# Side-chain substitutions in a nanobody designed against a cysteine methyltransferase

A tryptophan followed by three consecutive glycines marked the site studied on the target, a cysteine methyltransferase from Actinomycetes. All structures and binding effects described here were inferred by computation, and none was measured.

Target sequence: MERVREPDEFAERVLDLVERIPPGMVMSYGDVAEYLGEGGPRQVGRVMSLWGGGVPWWRVIRADGSAPPGHEARARAHWREEGTALRGDRVDMRHARWPGP

Starting nanobody: QVQLQESGGGLVQPGGSLRLSCAASGFKLYRLNMGWFRQAPGKEREFVAASIDVVGTKNYADSVKGRFTISTDNAKNTVYLQMNSLNSGDTAVYYCAATGSPFSDIESPDDMDYWGQGTQVTVSS

This is the structural model for those sequences.
Amino acid sequence: MERVREPDEFAERVLDLVERIPPGMVMSYGDVAEYLGEGGPRQVGRVMSLWGGGVPWWRVIRADGSAPPGHEARARAHWREEGTALRGDRVDMRHARWPGP
Amino acid sequence: QVQLQESGGGLVQPGGSLRLSCAASGFKLYRLNMGWFRQAPGKEREFVAASIDVVGTKNYADSVKGRFTISTDNAKNTVYLQMNSLNSGDTAVYYCAATGSPFSDIESPDDMDYWGQGTQVTVSS
């Protein structure tokens, strides 16, 4: 059985970056990949779903400002607590987008 | 490869205390949601306690609230379970478990990615 048992170097780079996103700010999955110069939004999403539990996963979102499917209420609670700029039920990406360190 | 190793089990009198340890290797503990489960003979593995490190939330089974405390030492890559006021209902093999996913049900054994081998706790008079 082939199973990913621990994050590889790419996954560690993703998680390290995500830890640094300030409260109230976000990056899209594509933003993360673009900043790192490696992978794409799908690969970043996989890292987050497998190993994102120890980082502020609600600060990594879809490009349209929506939360991961099935976890919208949890993400909105965090966004409200952190004062993240919202537009309806989504993050207002024009105001909350973090360009990286 | 992630490995979890429990220690600290043993024989204890009712009303006594034990501290279980779980050392993690191959992964940074603060990147995991950690939990303790237990299994008594003839029973299903059941949730005891969990720590969600990013938000600092700690969850406990009703049967252990006020008696057990989960804590972490990130420098030693270790999670602990302090068990006080032990009674015969606490006799079980105790397992350390972990998941890296933010979307897992931390109280469900089926959602855990990594397991230790277990340590026996026996409460007898």

Residues were numbered sequentially along each chain, without an antibody numbering scheme. In the starting model, that tryptophan, W51, lay against F27 of the binder's first complementarity-determining loop (CDR1). CDR1 also faced an acidic helix bearing target E12, D16 and E19, while CDR2 reached target W58 and CDR3 ran along target S49 to G53. Each step modified the parent, meaning the best design up to that point.

## 1. Y30R and D53A

Y30R in CDR1 and D53A in CDR2 together increased predicted affinity. The tyrosine had only grazed target E19 and G54, whereas arginine formed a salt bridge with E19. Binder D53 had lacked a stable partner, and alanine just brushed target G54. This step alone could not separate the two effects. Both substitutions were carried forward.

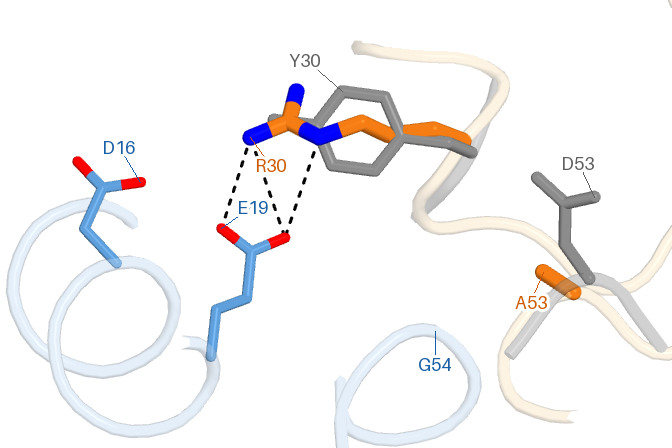
Y30R and D53A, with old side chains in gray, new ones in orange, and target D16, E19 and G54 in blue. Throughout, dashed lines are the polar contacts of just the one model drawn; the discussion ignores those that don't recur across predictions.

## 2. S104T

S104T in CDR3 was disfavored by the calculation and was discarded. Neither serine nor threonine made a lasting contact with the target, so the contacts did not explain the cost of the added methyl group.

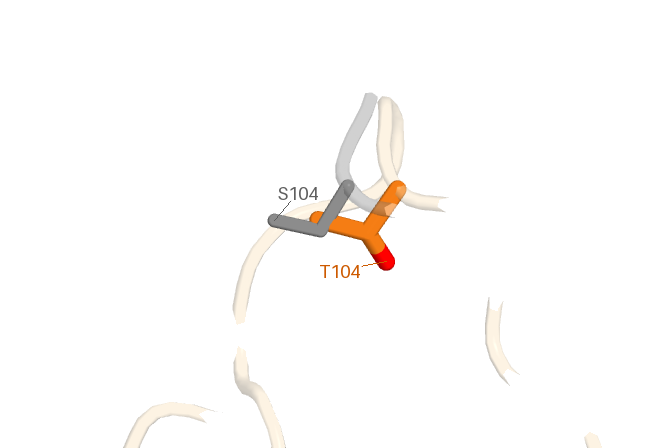
S104T, with no target residue near enough to be drawn.

## 3. F103I

F103I in CDR3 was predicted to weaken binding. Phenylalanine had rested against target S49, W57, P68 and H71, but the isoleucine variant could not be placed reliably. A branched aliphatic group was presumably a poor replacement for a flat ring among these largely cyclic side chains. The parent was kept.

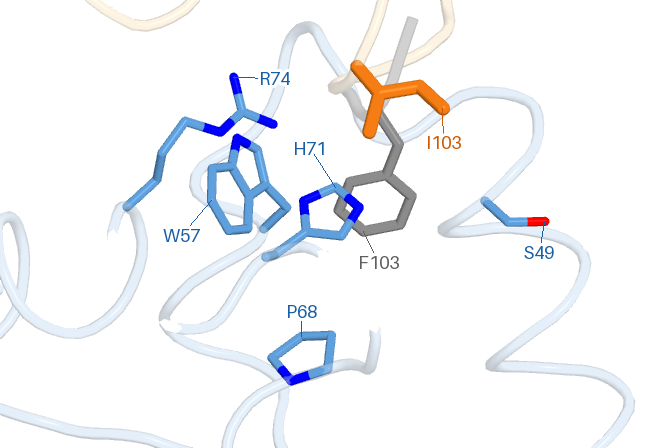
F103I beside target S49, W57, P68, H71 and R74.

## 4. F103H

With F103H, predicted affinity decreased. Histidine still lay against target W57 and H71 and formed hydrogen bonds to H71 and R74, but the packing with S49 and P68 was gone. The new polar bonds apparently did not compensate for a smaller, less hydrophobic ring, and F103 was retained.

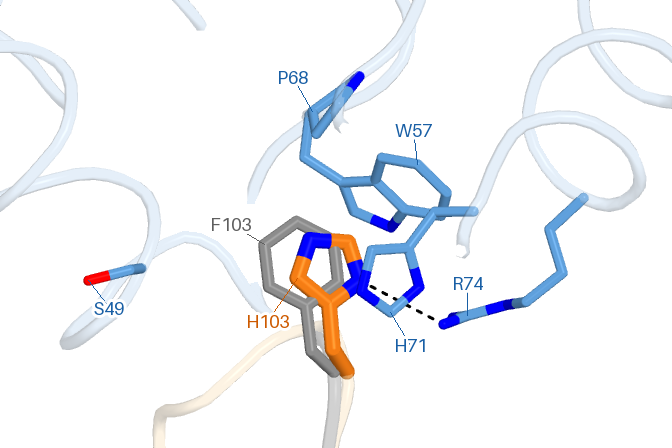
F103H among target S49, W57, P68, H71 and R74.

## 5. A53G

A53G in CDR2 was strongly disfavored by the calculation. The variant had no dependable bound arrangement, although alanine had made only glancing contact with target G54. So small a contact hardly accounted for the result, and glycine may instead have made the loop too flexible. Alanine stayed.

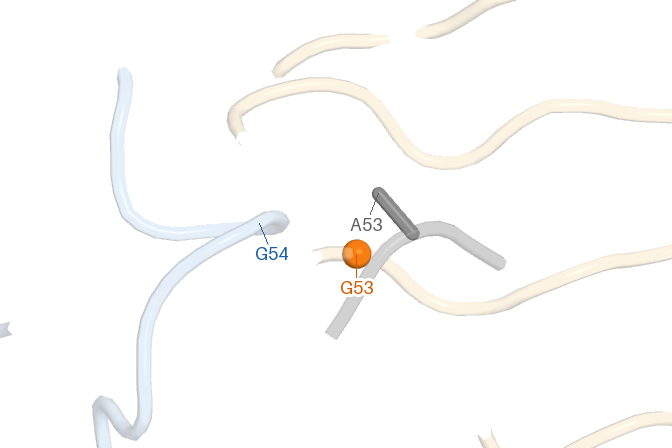
A53G next to target G54.

## 6. R30Y

The reversion R30Y left predicted affinity essentially unchanged, and the parent kept its arginine. The salt bridge to target E19 gave way to faint contact with E19 and G54. Because this variant differed from the starting design only by D53A, it pointed to that substitution as the source of the gain in step 1. Removing an unpaired carboxylate near the interface may have lowered the cost of shedding water.

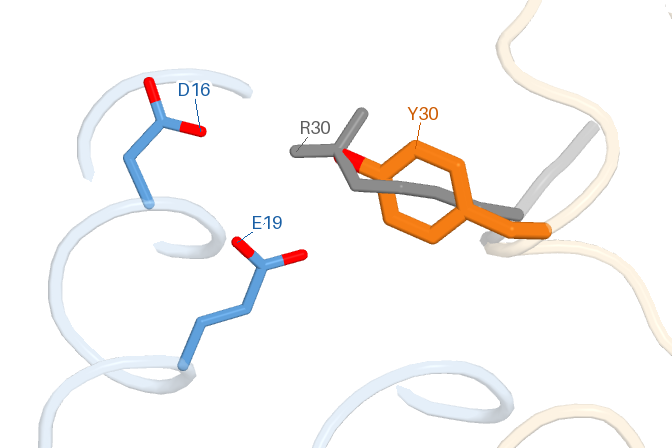
R30Y opposite target D16 and E19.

## 7. R31I and P102T

With R31I in CDR1 and P102T in CDR3, the modelled interaction became much weaker. Binder R31 had formed salt bridges with target E12, D16 and E19 and leaned on L15. Binder P102 had fitted against target S49, G52, G53 and W57, its backbone hydrogen-bonded to R74. The variant yielded no reliable complex and was dropped. Loss of the charge, the rigid ring or both could have been responsible.

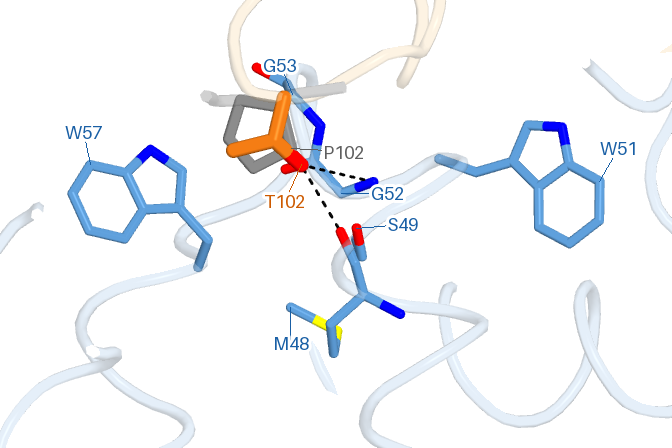
P102T with target M48, S49, W51, G52, G53 and W57.

## 8. A53S and P102Q

The variant carrying A53S and P102Q was predicted to bind more weakly and was not kept. Serine, like alanine, merely skimmed target G54. Glutamine lay against target M48, S49 and W57 and made a backbone hydrogen bond with S49, but lacked proline's contacts with G52, G53 and R74. Binder N33 gained a hydrogen bond to the backbone of target G53, while binder F103 lost contact with target S49. The rearrangement suggested a poorer CDR3 fit, although neither substitution was isolated.

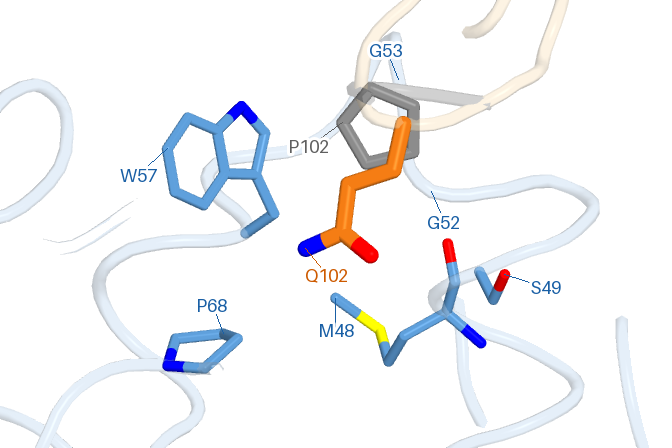
P102Q with target M48, S49, G52, G53, W57 and P68.

## 9. P102S

P102S on its own decreased predicted affinity. Proline's fit against target S49, G52, G53 and W57 gave way to an uncertain binding geometry, and the parent stood. Every variant lacking this proline had fared worse, consistent with its ring both supplying nonpolar surface and holding CDR3 in shape.

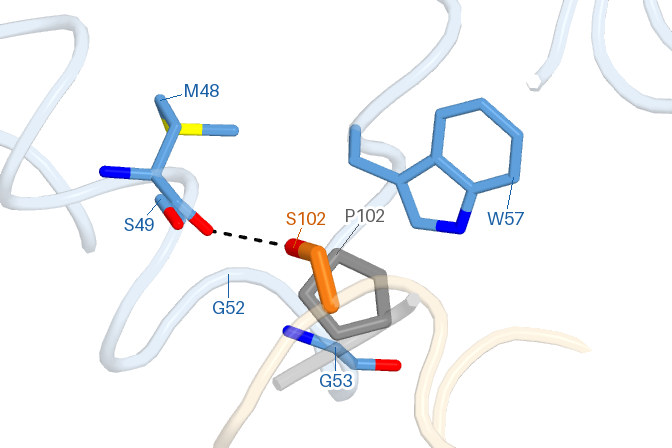
P102S near target M48, S49, G52, G53 and W57.

## 10. R30H and F103V

R30H combined with F103V was disfavored by the calculation. Histidine replaced the salt bridge to target E19 with a hydrogen bond, while valine reached only target H71 among phenylalanine's former partners. The earlier single substitutions made lost packing at position 103 the likelier cause, though histidine's share was unknown. Neither was adopted.

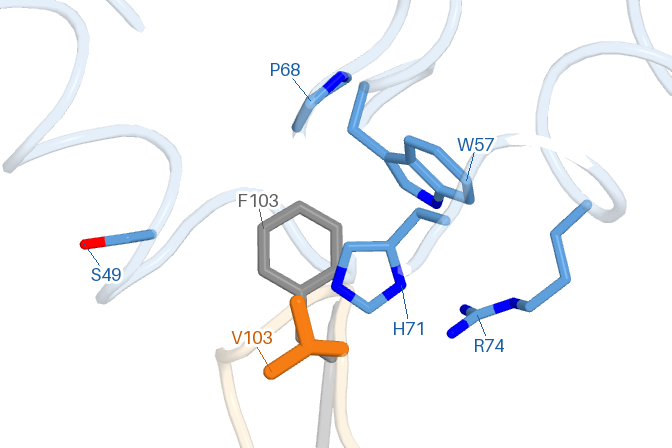
F103V facing target S49, W57, P68, H71 and R74.

## 11. G100F

G100F in CDR3 weakened the modelled interaction. Glycine had made backbone-to-backbone hydrogen bonds with target G52 and G53. Phenylalanine kept the bond to G53 and added packing against target W51, and binder N33 gained a hydrogen bond to the G53 backbone. However, the G52 bond disappeared, as did the backbone bond from binder S101 to target L50 and the contact of binder F103 with target W57. The added bulk probably displaced a closely fitted main chain. Glycine was retained.

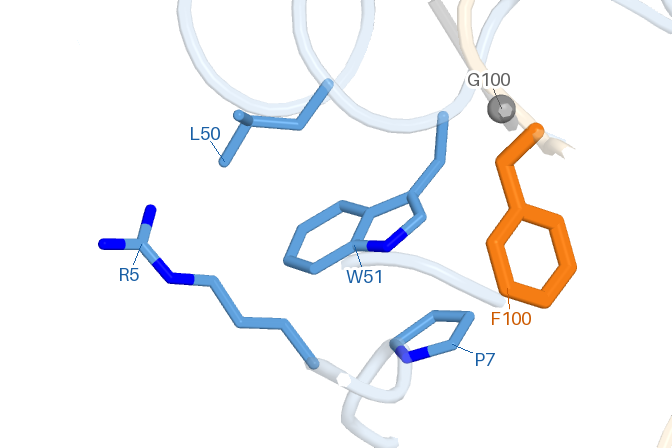
G100F alongside target R5, P7, L50 and W51.

## 12. V55T

V55T in the binder's CDR2 was predicted to strengthen binding and entered the parent. Valine had rested on target W58, whereas the similarly shaped but more polar threonine had no persistent target contact. The contacts therefore left the gain unexplained.

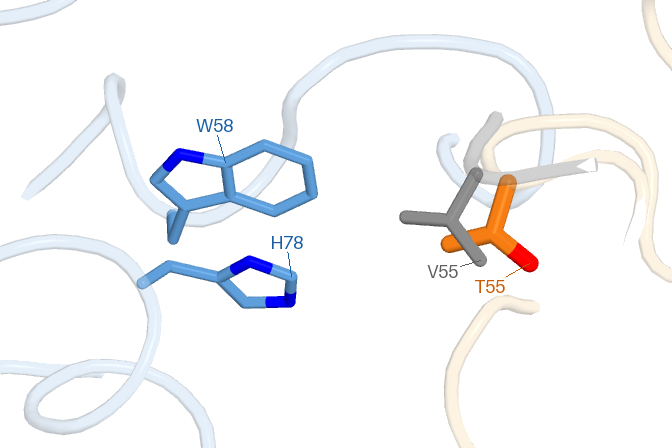
Binder V55T with target W58 and H78.

## 13. R30F

R30F made no appreciable difference to predicted affinity. In this parent, arginine formed salt bridges with target D16 and E19, whereas phenylalanine only brushed E19 and G54. As with tyrosine, the result suggested that ion pairs here contributed little overall, perhaps because water competed for the charges. The parent was unchanged.

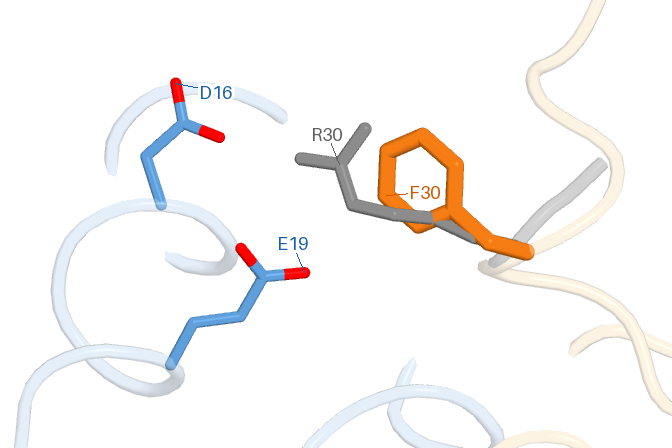
R30F across from target D16 and E19.

## 14. F27Y and L29V

With F27Y and L29V in CDR1, the nanobody was predicted to bind much more tightly. In the parent, F27 had packed only against target W51. Tyrosine kept that contact, extended to target P7 and E12, and hydrogen-bonded to E12. Neither leucine nor valine at position 29 engaged the target steadily. Meanwhile, binder R31 shifted its packing from target L15 to G54 and V55.

A hydroxyl able to donate a hydrogen bond to a carboxylate offered a plausible explanation, but an effect of L29V on loop shape could not be excluded. Both substitutions were carried forward.

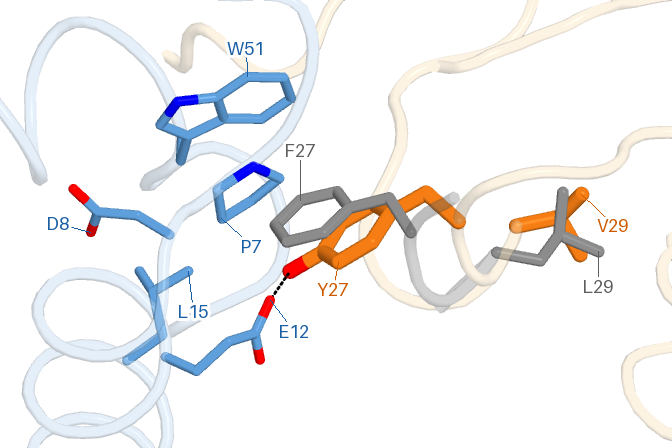
F27Y and L29V with target P7, D8, E12, L15 and W51.

## 15. R31Y and Y114R

R31Y in CDR1 and Y114R in CDR3 sharply decreased predicted affinity and were rejected. Y31 packed against target E19, G54 and V55 and hydrogen-bonded to E19, but could not reproduce arginine's salt bridges to E12, D16 and E19. Binder Y114 had bonded to the backbone of target R5 and lain against W51, whereas R114 scarcely met the like-charged R5. Binder Y27 and K28 also lost their contacts with target E12. Disengagement from the acidic helix probably contributed, although either substitution could have been costly.

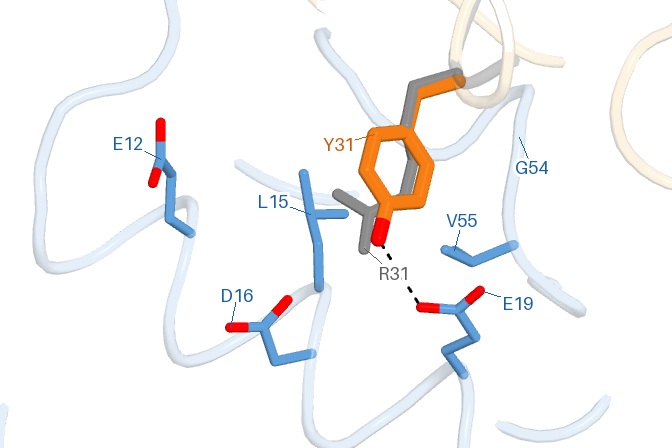
R31Y with target E12, L15, D16, E19, G54 and V55.

## 16. R30M and V54G

R30M in CDR1 and V54G in CDR2 were predicted to weaken binding greatly, and the parent was retained. Methionine lost the salt bridge to target E19 and only grazed target G54. Binder V54 had covered target G54, V55, P56 and W58, whereas glycine hardly reached target G53 and G54. Binder Y27 also lost its packing against target E12, binder K28 its salt bridge to E12, and binder R31 its contact with target G54. Since position 30 had tolerated other uncharged residues, removal of the valine was the more probable cause, though it was not tested alone.

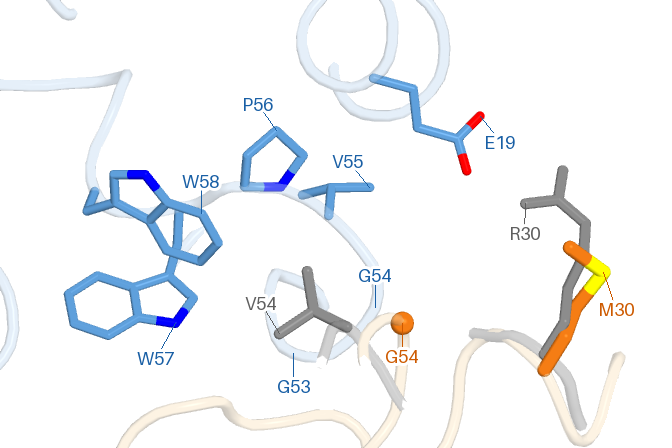
Binder V54G and R30M with target E19, G53, G54, V55, P56, W57 and W58.

## The resulting design and the preferences of the site

The best design was that of step 14, carrying F27Y, L29V, Y30R, D53A and V55T. It was predicted to bind much more tightly than the starting nanobody, and its interface was modelled with confidence.

Final sequence: QVQLQESGGGLVQPGGSLRLSCAASGYKVRRLNMGWFRQAPGKEREFVAASIAVTGTKNYADSVKGRFTISTDNAKNTVYLQMNSLNSGDTAVYYCAATGSPFSDIESPDDMDYWGQGTQVTVSS

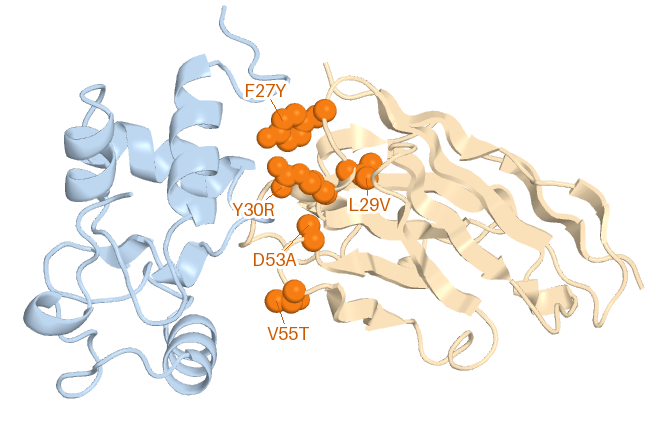
The whole final complex, with the target in pale blue, the binder in pale orange, and side chains that differ from the start as orange spheres.

In CDR1, the predictions favored designs with arginine at position 31, facing target E12, D16 and E19, and tyrosine at 27, linking target W51 to E12. That tyrosine was assessed only alongside V29. Binder K28 added a salt bridge to target E12, while position 30 accepted arginine, tyrosine or phenylalanine about equally.

In CDR2, they favored designs with a nonpolar valine at 54 against target G54, V55, P56 and W58. Alanine was preferred to aspartate or glycine at binder position 53, and threonine to valine at 55, although neither preferred residue made much contact.

In CDR3, they favored glycine at 100 and serine at 101 hydrogen-bonding to the target backbone, a rigid proline at 102, and a hydrophobic aromatic ring at 103 against target W57, P68 and H71. Binder Y114 contacted target R5 and W51. On these calculations, the changes to avoid were bulk at 100, replacement of the proline, a smaller or more polar residue at 103, glycine at 53, and the combinations that removed binder R31 or V54.